Biochemist: The target is a DUF7718 domain-containing protein, with this sequence: MSATEYVVPLGENARKRHYHESEKGKITAFVVQLEVFVNDQWREVIRYDSAHGFAHMDRYYLDGRKVKKDLNLDLSEALTLADEDIKENWKAYQRVFLEGR

The starting nanobody, numbered sequentially along its chain, is: EVQLVESGGGLVQPGGSLRLSCAASGFRFRISFMSWVRQAPGKGLEWVADILVIIDETYYVDSVKGRFTISRDNAKKSLYLQMNSLRAEDTAVYYCARWSNSDDDGSETLHRGQGTLVTVSS

Backbone model:
């Protein structure tokens, strides 16, 4: 079993948190999430993870709403998608989270 | 290479309807933040509607709420704009657009297609 964990600054008030475990070259668990800094705290904005053994994503809003979506992907595909989504889209996620659009 | 190809524009009378389509390629459509934007003659770009494709979360400018509907088809990698109750002020070139981060300075970049003309006239 191999585990990898790191945090990547994306901008002054945004960061990606990445965690995954692998075993014999297969992803067995992961968490990848976007966090933004607002009102003196880091808030979750979008979180991809493998809780319950399957890949899903949680979408968070400033007002406390949360939406959950099953991805219907294997864990390795979901991990790649999660990293790419946050890399490509974190500014849009931040804008929608803070401004509602 | 990102490609966005709009279609479905044309001439329509006030009160009529049109459905715009956009074929997308060169990026992971399922995780995209997509928009329809428009440019009326002699004016700047105006955002019309946005969609966060993965969860079908949509937003509209006030002037089109209740008349326009943005939607997508993940299998066809296609974005749509259903436009009902069209008015003369809806006359514009409509662009399908994808948001992404800029490589240069970390700002947002809007990548758009060539556009499709919608003319609403008696």
């Amino acid at each position: 079993m191999s585990a990898t964990e790191y945090v990547v600054p994306l901008g002054e008030n945004a960061r990606k948190r990445h965690y995954h475990e692998s075993e014999k070259g297969k992803i067995t668990a992961f968490v990848v999430q976007l966090e933004v800094f607002v009102n003196d705290q880091w808030r979750e904005v979008i979180r991809y993870d493998s809780a319950h053994g399957f890949a899903h994503m949680d979408r968070y809003y400033l007002d406390g709403r949360k939406v959950k979506k099953d991805l219907n992907l294997d864990l390795s595909e979901a991990l790649t998608l999660a990293d790419e989504d946050i890399k490509e889209n974190w500014k849009a996620y931040q804008r929608v989270f803070l401004e509602g659009r | 290479e990102v490609q966005l190809v709009e279609s479905g524009g044309g001439l329509v009378q006030p009160g009529g309807s049109l459905r715009l389509s956009c074929a997308a390629s060169g990026f992971r459509f399922r995780i995209s933040f997509m928009s329809w934007v428009r440019q009326a003659p002699g004016k700047g770009l105006e955002w019309v509607a946005d969609i966060l494709v993965i969860i079908d979360e949509t937003y509209y400018v006030d002037s089109v709420k209740g008349r326009f509907t943005i939607s997508r088809d993940n299998a066809k990698k296609s974005l749509y704009l259903q436009m009902n109750s069209l008015r003369a002020e809806d006359t514009a070139v409509y662009y399908c657009a994808r948001w992404s981060n800029s490589d240069d300075d970390g700002s947002e970049t809007l990548h758009r297609g060539q556009g499709t003309l919608v003319t609403v006239s008696s």

Structural biologist: All structures and binding effects discussed here are inferred by computation rather than observed.

Biochemist: Binder R28, in CDR1, forms a salt bridge with target E84. What does R28P do?

Structural biologist: Predicted binding is essentially unchanged, so the starting design remains the incumbent. Proline only grazes target E84, while the backbone of binder S107 gains a hydrogen bond to target K91. The bridge may be dispensable, or its loss compensated.

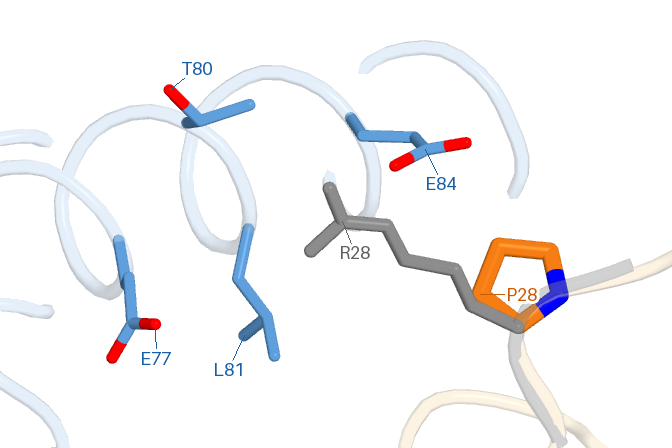
R28P near target L81 and E84, with the old side chain gray, the new one orange and target residues blue. The close-ups each come from a single predicted structure, whose polar contacts are dashed; the text follows the consensus of the predictions, so the two can differ.

Biochemist: In CDR3, binder S100 lightly brushes target E88. What about S100D?

Structural biologist: It is predicted to destabilize the complex. Aspartate puts a negative charge beside target E88, making repulsion a likely cause. Binder F33 also loses contact with target V96, and binder I55 with target K69.

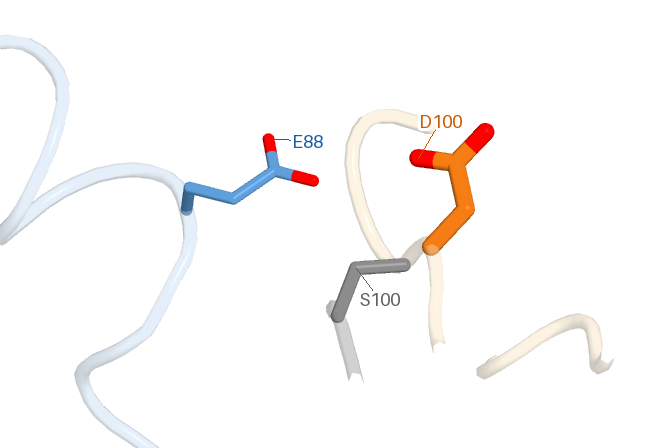
S100D beside target E88.

Biochemist: Binder F33 rests on target A92 and V96, and binder I55, in CDR2, on target M57, R59 and K69. How does F33A+I55H fare?

Structural biologist: Predicted binding is greatly reduced, and the nanobody cannot be placed reliably. Alanine removes an aromatic ring and histidine is more polar than isoleucine, so either could spoil hydrophobic packing.

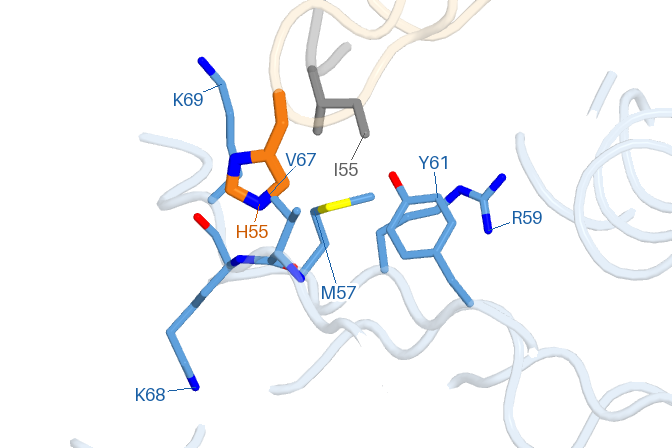
I55H laid onto the earlier design's pose, near target M57, R59 and K69.

Biochemist: Binder I31 touches target L81, E84 and D85, and its backbone hydrogen-bonds to target N89. What if it changes along with F33, in I31L+F33W?

Structural biologist: That variant is predicted to destabilize the complex severely, leaving no trustworthy binding geometry. Altered branching or a larger ring may fit poorly against the target's helices, but the effects cannot be separated.

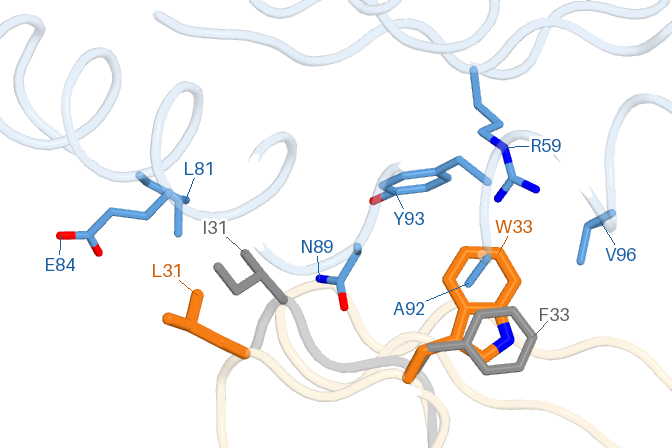
I31L+F33W with target L81, E84, N89, A92 and V96.

Biochemist: Binder I54 contacts target M57. Binder N101 lies against target K91 and hydrogen-bonds to the backbone of target K87 and E88. What comes of I54E+N101W?

Structural biologist: Predicted binding is reduced. The glutamate reaches target L81 and forms a salt bridge and a backbone hydrogen bond with target K69. Tryptophan still touches target K91 but lacks asparagine's hydrogen bonds. That loss may outweigh the gains, though either replacement could be responsible.

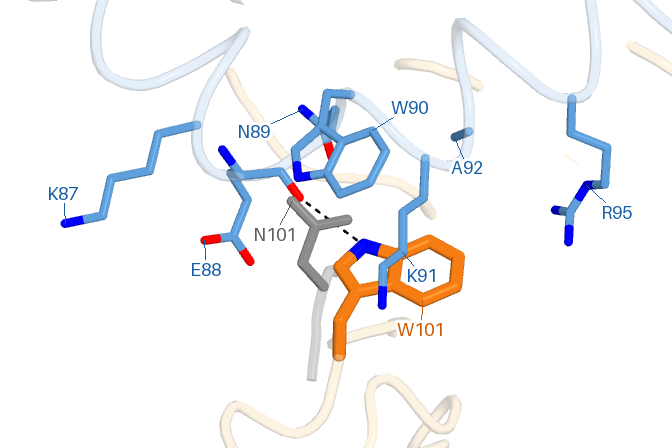
N101W near target K87, E88 and K91.

Biochemist: And N101G alone, at that same hydrogen-bonding position?

Structural biologist: Here too, predicted binding is reduced. Glycine keeps only a faint contact with target E88. Removing the side chain probably sacrifices its interactions and makes the loop more flexible.

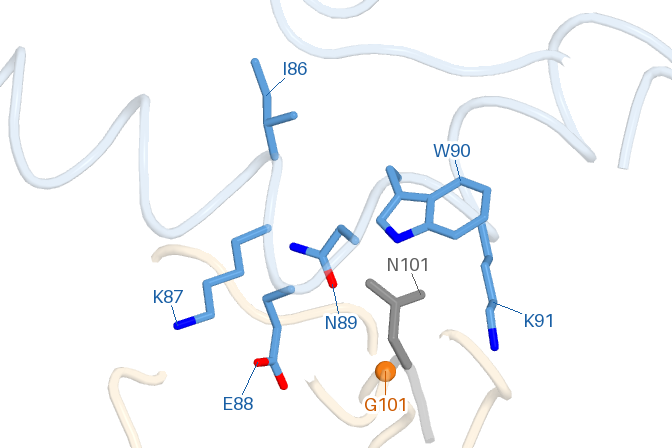
N101G near target K87, E88 and K91.

Biochemist: Binder E57 makes a salt bridge with target R59, and both touches and hydrogen-bonds to target Y61. What happens with E57K?

Structural biologist: Predicted binding is sharply reduced, and no dependable arrangement of the complex emerges. Reversing the charge presumably turns attraction to target R59 into repulsion.

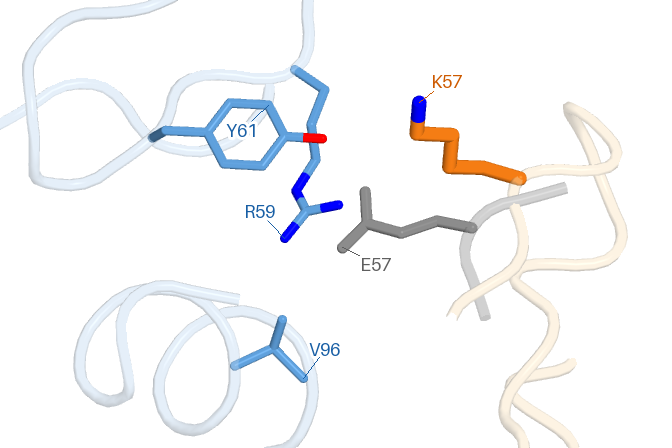
E57K with target R59, Y61 and V96.

Biochemist: What about I55Q, where the binder's isoleucine sits against target M57, R59 and K69?

Structural biologist: It is predicted to destabilize the complex greatly, with docking too uncertain to assign contacts. Methionine and the hydrocarbon stems of arginine and lysine offer a greasy surface that probably suits isoleucine better than a polar amide.

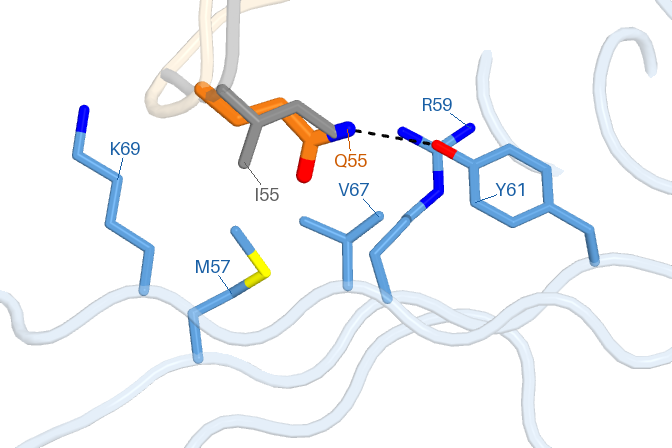
I55Q near target M57, R59 and K69.

Biochemist: Next door, binder I54 leans on target M57. How does I54V do?

Structural biologist: Predicted binding is improved, and this variant becomes the incumbent. Valine lies against target L81 and D85. Binder L52 now reaches target N89, and binder I55 reaches target I46 and Y93, although binder R30, I31 and F33 lose some interactions. The replacement may let CDR2 settle more favorably against the target.

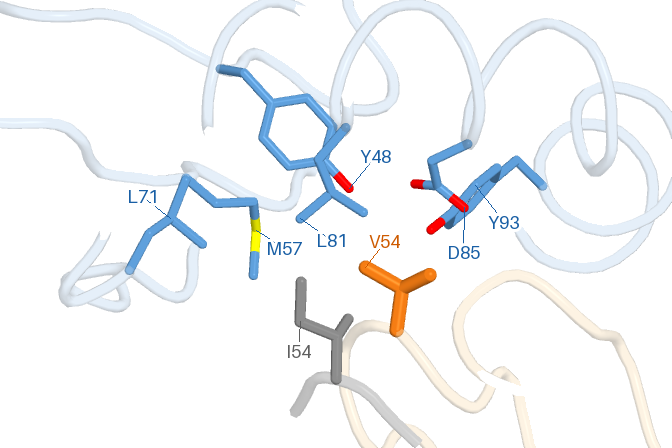
I54V among target M57, L81, D85 and Y93.

Biochemist: In this incumbent, binder R30 skims target L73 and L81, while binder L52 contacts target N89 and Y93. What does R30W+L52F bring?

Structural biologist: The pair is predicted to stabilize the complex and joins I54V in the incumbent. Tryptophan rests on target L81, and phenylalanine spans target N89, A92, Y93 and V96. Binder E57 adds packing against target R59, to which binder Y59 now hydrogen-bonds. The rings plausibly bury more hydrophobic surface, but neither can be credited alone.

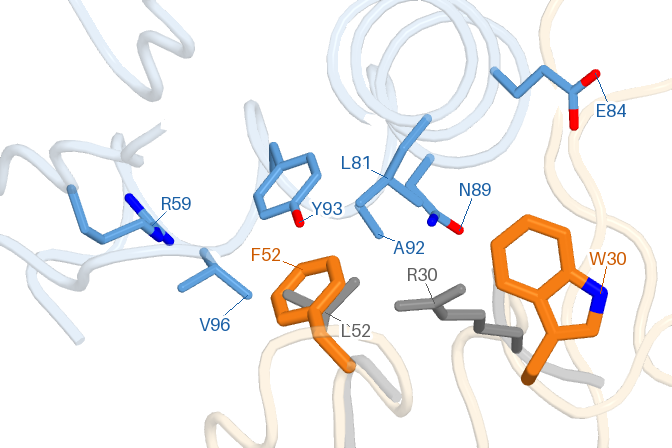
R30W+L52F with target L81, N89, A92, Y93 and V96.

Biochemist: With binder W30 on target L81, and binder E57 engaging target R59 and Y61, what follows from W30N+E57W?

Structural biologist: Predicted binding is greatly reduced. Asparagine finds no lasting partner, while the new tryptophan lies against target M57, R59 and K69. That packing apparently cannot repay the combined loss of the salt bridge, the hydrogen bond and the contact with target L81.

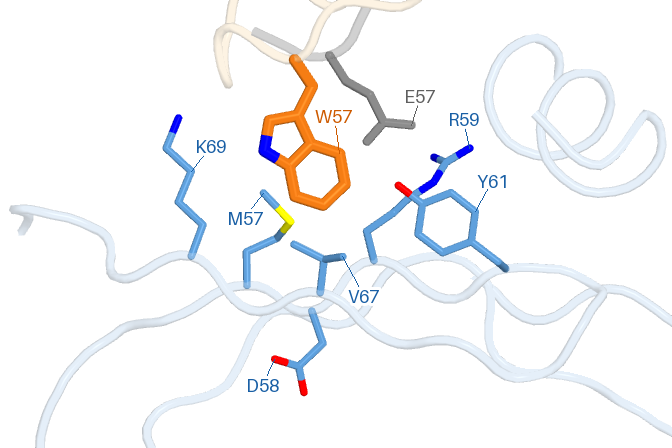
E57W near target M57, R59, Y61 and K69.

Biochemist: Binder F33 touches target A92, and binder F52 covers target N89, A92, Y93 and V96. What about F33Y+F52N?

Structural biologist: It is predicted to destabilize the complex markedly. Tyrosine retains the contact with target A92, but asparagine offers just a hydrogen bond to target Y93. I suspect the lost packing at binder position 52, although this pair cannot establish that.

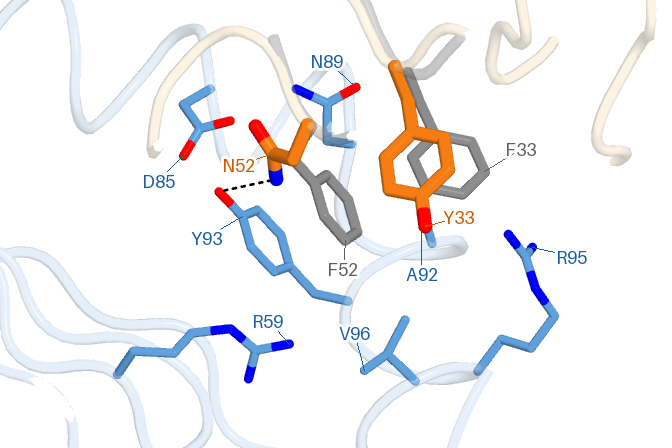
F33Y+F52N with target N89, A92, Y93 and V96.

Biochemist: In the incumbent, binder N101 simply rests against target K91. What does N101S do?

Structural biologist: Predicted binding is about the same, so asparagine stays. Serine keeps that contact and hydrogen-bonds to the backbone of target E88. A small polar side chain seems sufficient here, whereas glycine fell short in the starting design.

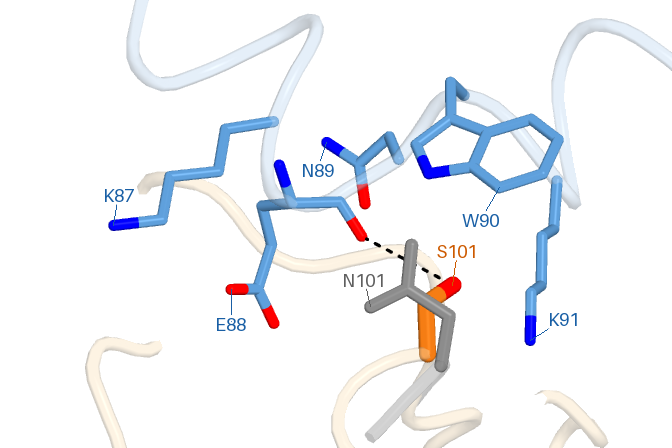
N101S near target E88 and K91.

Biochemist: Binder T109, in CDR3, has no persistent contact with the target. And T109Y?

Structural biologist: That leaves predicted binding effectively unchanged and is not carried forward. Tyrosine finds no partner either, probably because this position lies outside the interface.

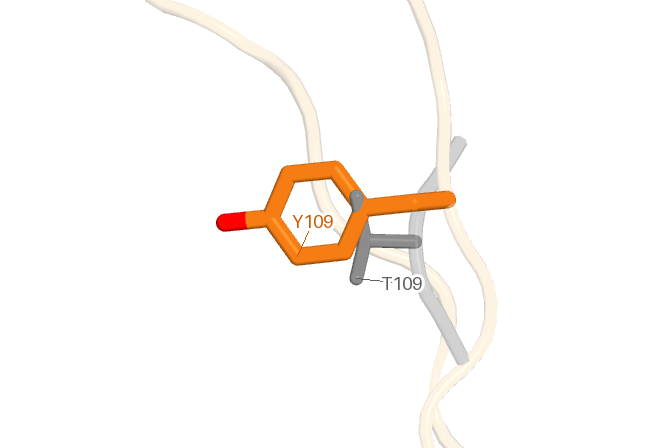
T109Y, with no target residue close enough to draw.

Biochemist: How does F52Q fare, at the binder ring that covers target N89, A92, Y93 and V96?

Structural biologist: Predicted binding is strongly reduced. Glutamine hydrogen-bonds to target D85, but the ring's packing is gone. Binder I55 also loses target Y93, and binder Y59 loses target R59 and V96. A polar contact seems a poor substitute for covering this largely hydrophobic patch.

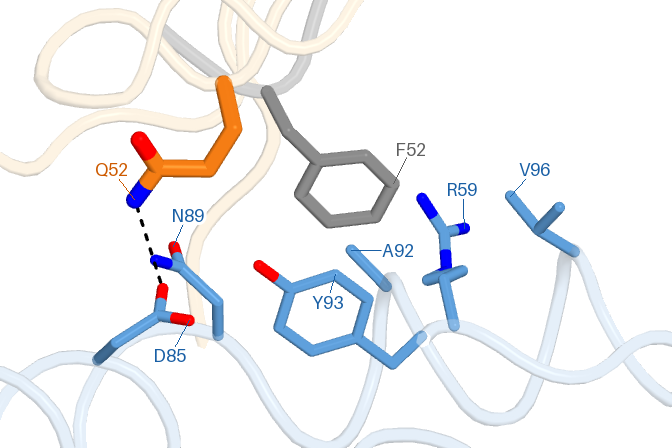
F52Q with target D85, N89, A92, Y93 and V96.

Biochemist: And F52Y, facing that same patch?

Structural biologist: It too is predicted to destabilize the complex greatly. Tyrosine still covers target A92, Y93 and V96 and hydrogen-bonds to the backbone of the first two. It no longer packs against target N89, and binder Y59 loses target R101. Accommodating the hydroxyl may be costly, but the contacts do not fully explain so large an effect.

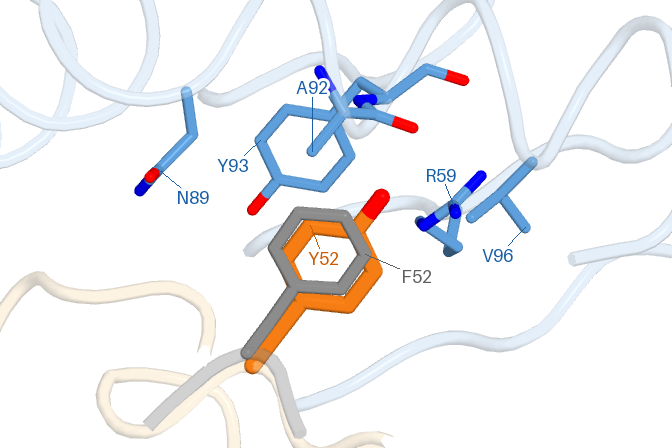
F52Y with target N89, A92, Y93 and V96.

Biochemist: Binder F33 sits on target A92, and binder E57 pairs with target R59 and Y61. What is the result of F33N+E57V?

Structural biologist: Predicted binding is much reduced. Asparagine contacts target N89, also through a backbone hydrogen bond, while valine scarcely reaches target R59. Target R95 switches its salt bridge from binder E108 to binder D50. Losing the carboxylate at position 57 is a plausible cause, consistent with E57K, though F33N may contribute.

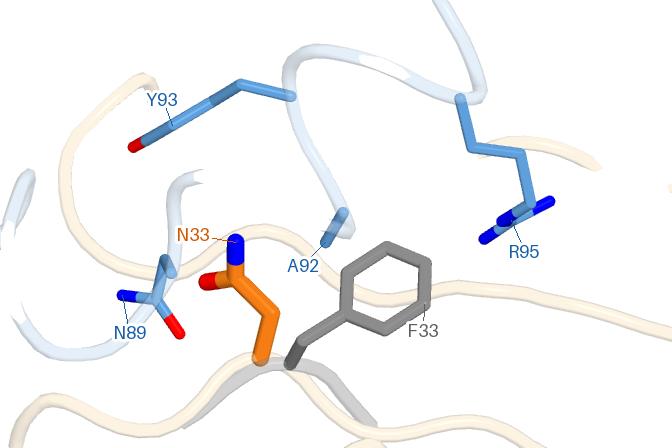
F33N near target N89, A92, Y93 and R95.

Biochemist: Binder V54 touches target L81, and binder D103 has no stable target partner. What about V54Y+D103S?

Structural biologist: Predicted binding is roughly unchanged, so the incumbent stands. Tyrosine also rests on target L81, and serine makes no lasting contact. Position 54 appears to have room for a ring, so small size alone is unlikely to explain valine's earlier benefit.

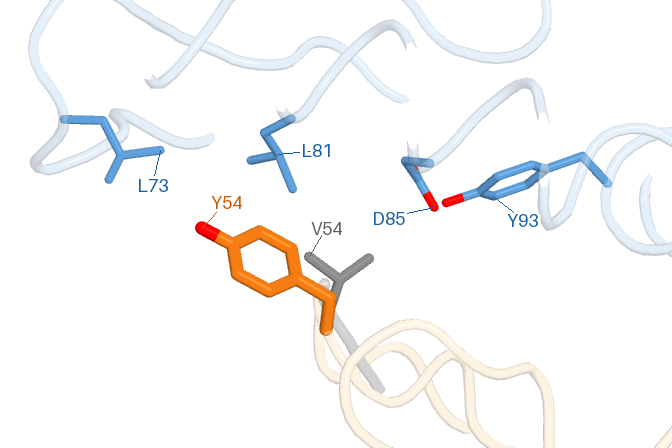
V54Y among target L73, L81, D85 and Y93.

Biochemist: Binder I31 now lies against target E84, D85 and E88, with its backbone bonded to target N89. What does I31Q do?

Structural biologist: The replacement is predicted to destabilize the complex severely. Glutamine keeps the backbone bond and adds a hydrogen bond to target E84, but loses the packing. Although those target residues are acidic, their carbon atoms probably form a seat for a hydrophobic side chain.

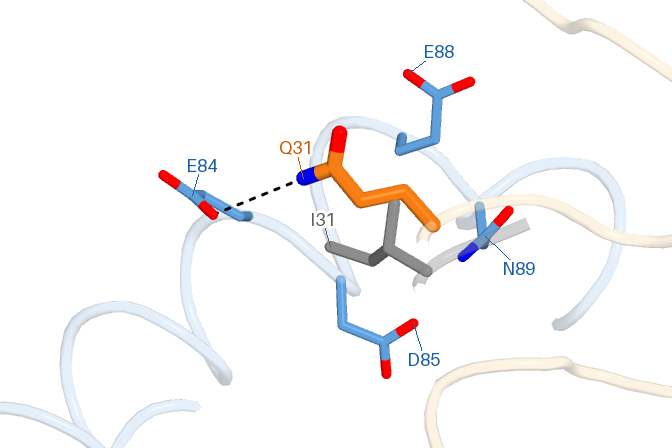
I31Q with target E84, D85, E88 and N89.

Biochemist: Which design comes out best overall?

Structural biologist: The one carrying R30W+L52F+I54V. Its predicted binding is greatly improved over the start, and its interface is modelled with confidence. Its sequence is: EVQLVESGGGLVQPGGSLRLSCAASGFRFWISFMSWVRQAPGKGLEWVADIFVVIDETYYVDSVKGRFTISRDNAKKSLYLQMNSLRAEDTAVYYCARWSNSDDDGSETLHRGQGTLVTVSS

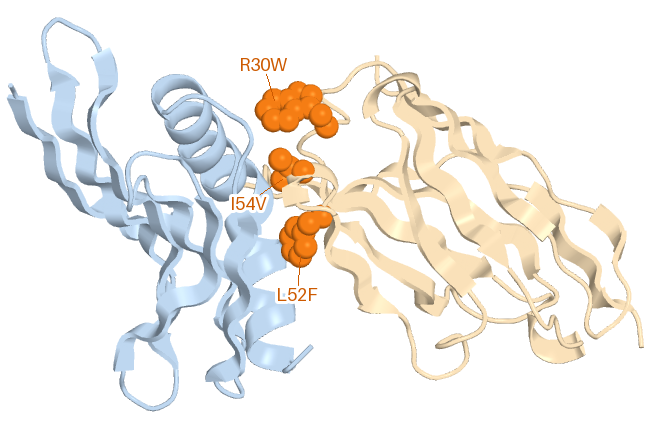
The whole final complex, with the target pale blue, the binder pale orange and the side chains of R30W+L52F+I54V as orange spheres.

Biochemist: So what does this target want from a binder?

Structural biologist: The predictions favor hydrophobic packing from CDR1 and CDR2, supported by complementary charges. Single replacements make the clearest case for binder I31 against target E84, D85 and E88; binder F52 over target N89, A92, Y93 and V96; binder I55 against target M57 and Y93; and acidic binder E57 paired with target R59 and Y61.

Binder W30 and V54 cover target L81, and binder F33 covers target A92, though the evidence for rings at 30 and 33 comes only from paired replacements. Binder position 54 appears to accept valine or tyrosine, and position 101 asparagine or serine. The modelled salt bridges from binder D50, R98 and E108 to target R101, E88 and R95, respectively, remain untested, while binder positions 28, 103 and 109 tolerate the replacements tried.

On the binder, the predictions argue against polar amides at 31, 52 and 55, even an added hydroxyl at 52, giving up the acid at 57, aspartate at 100 and glycine at 101. Above all, they favor keeping close hydrophobic packing over trading it for a new hydrogen bond.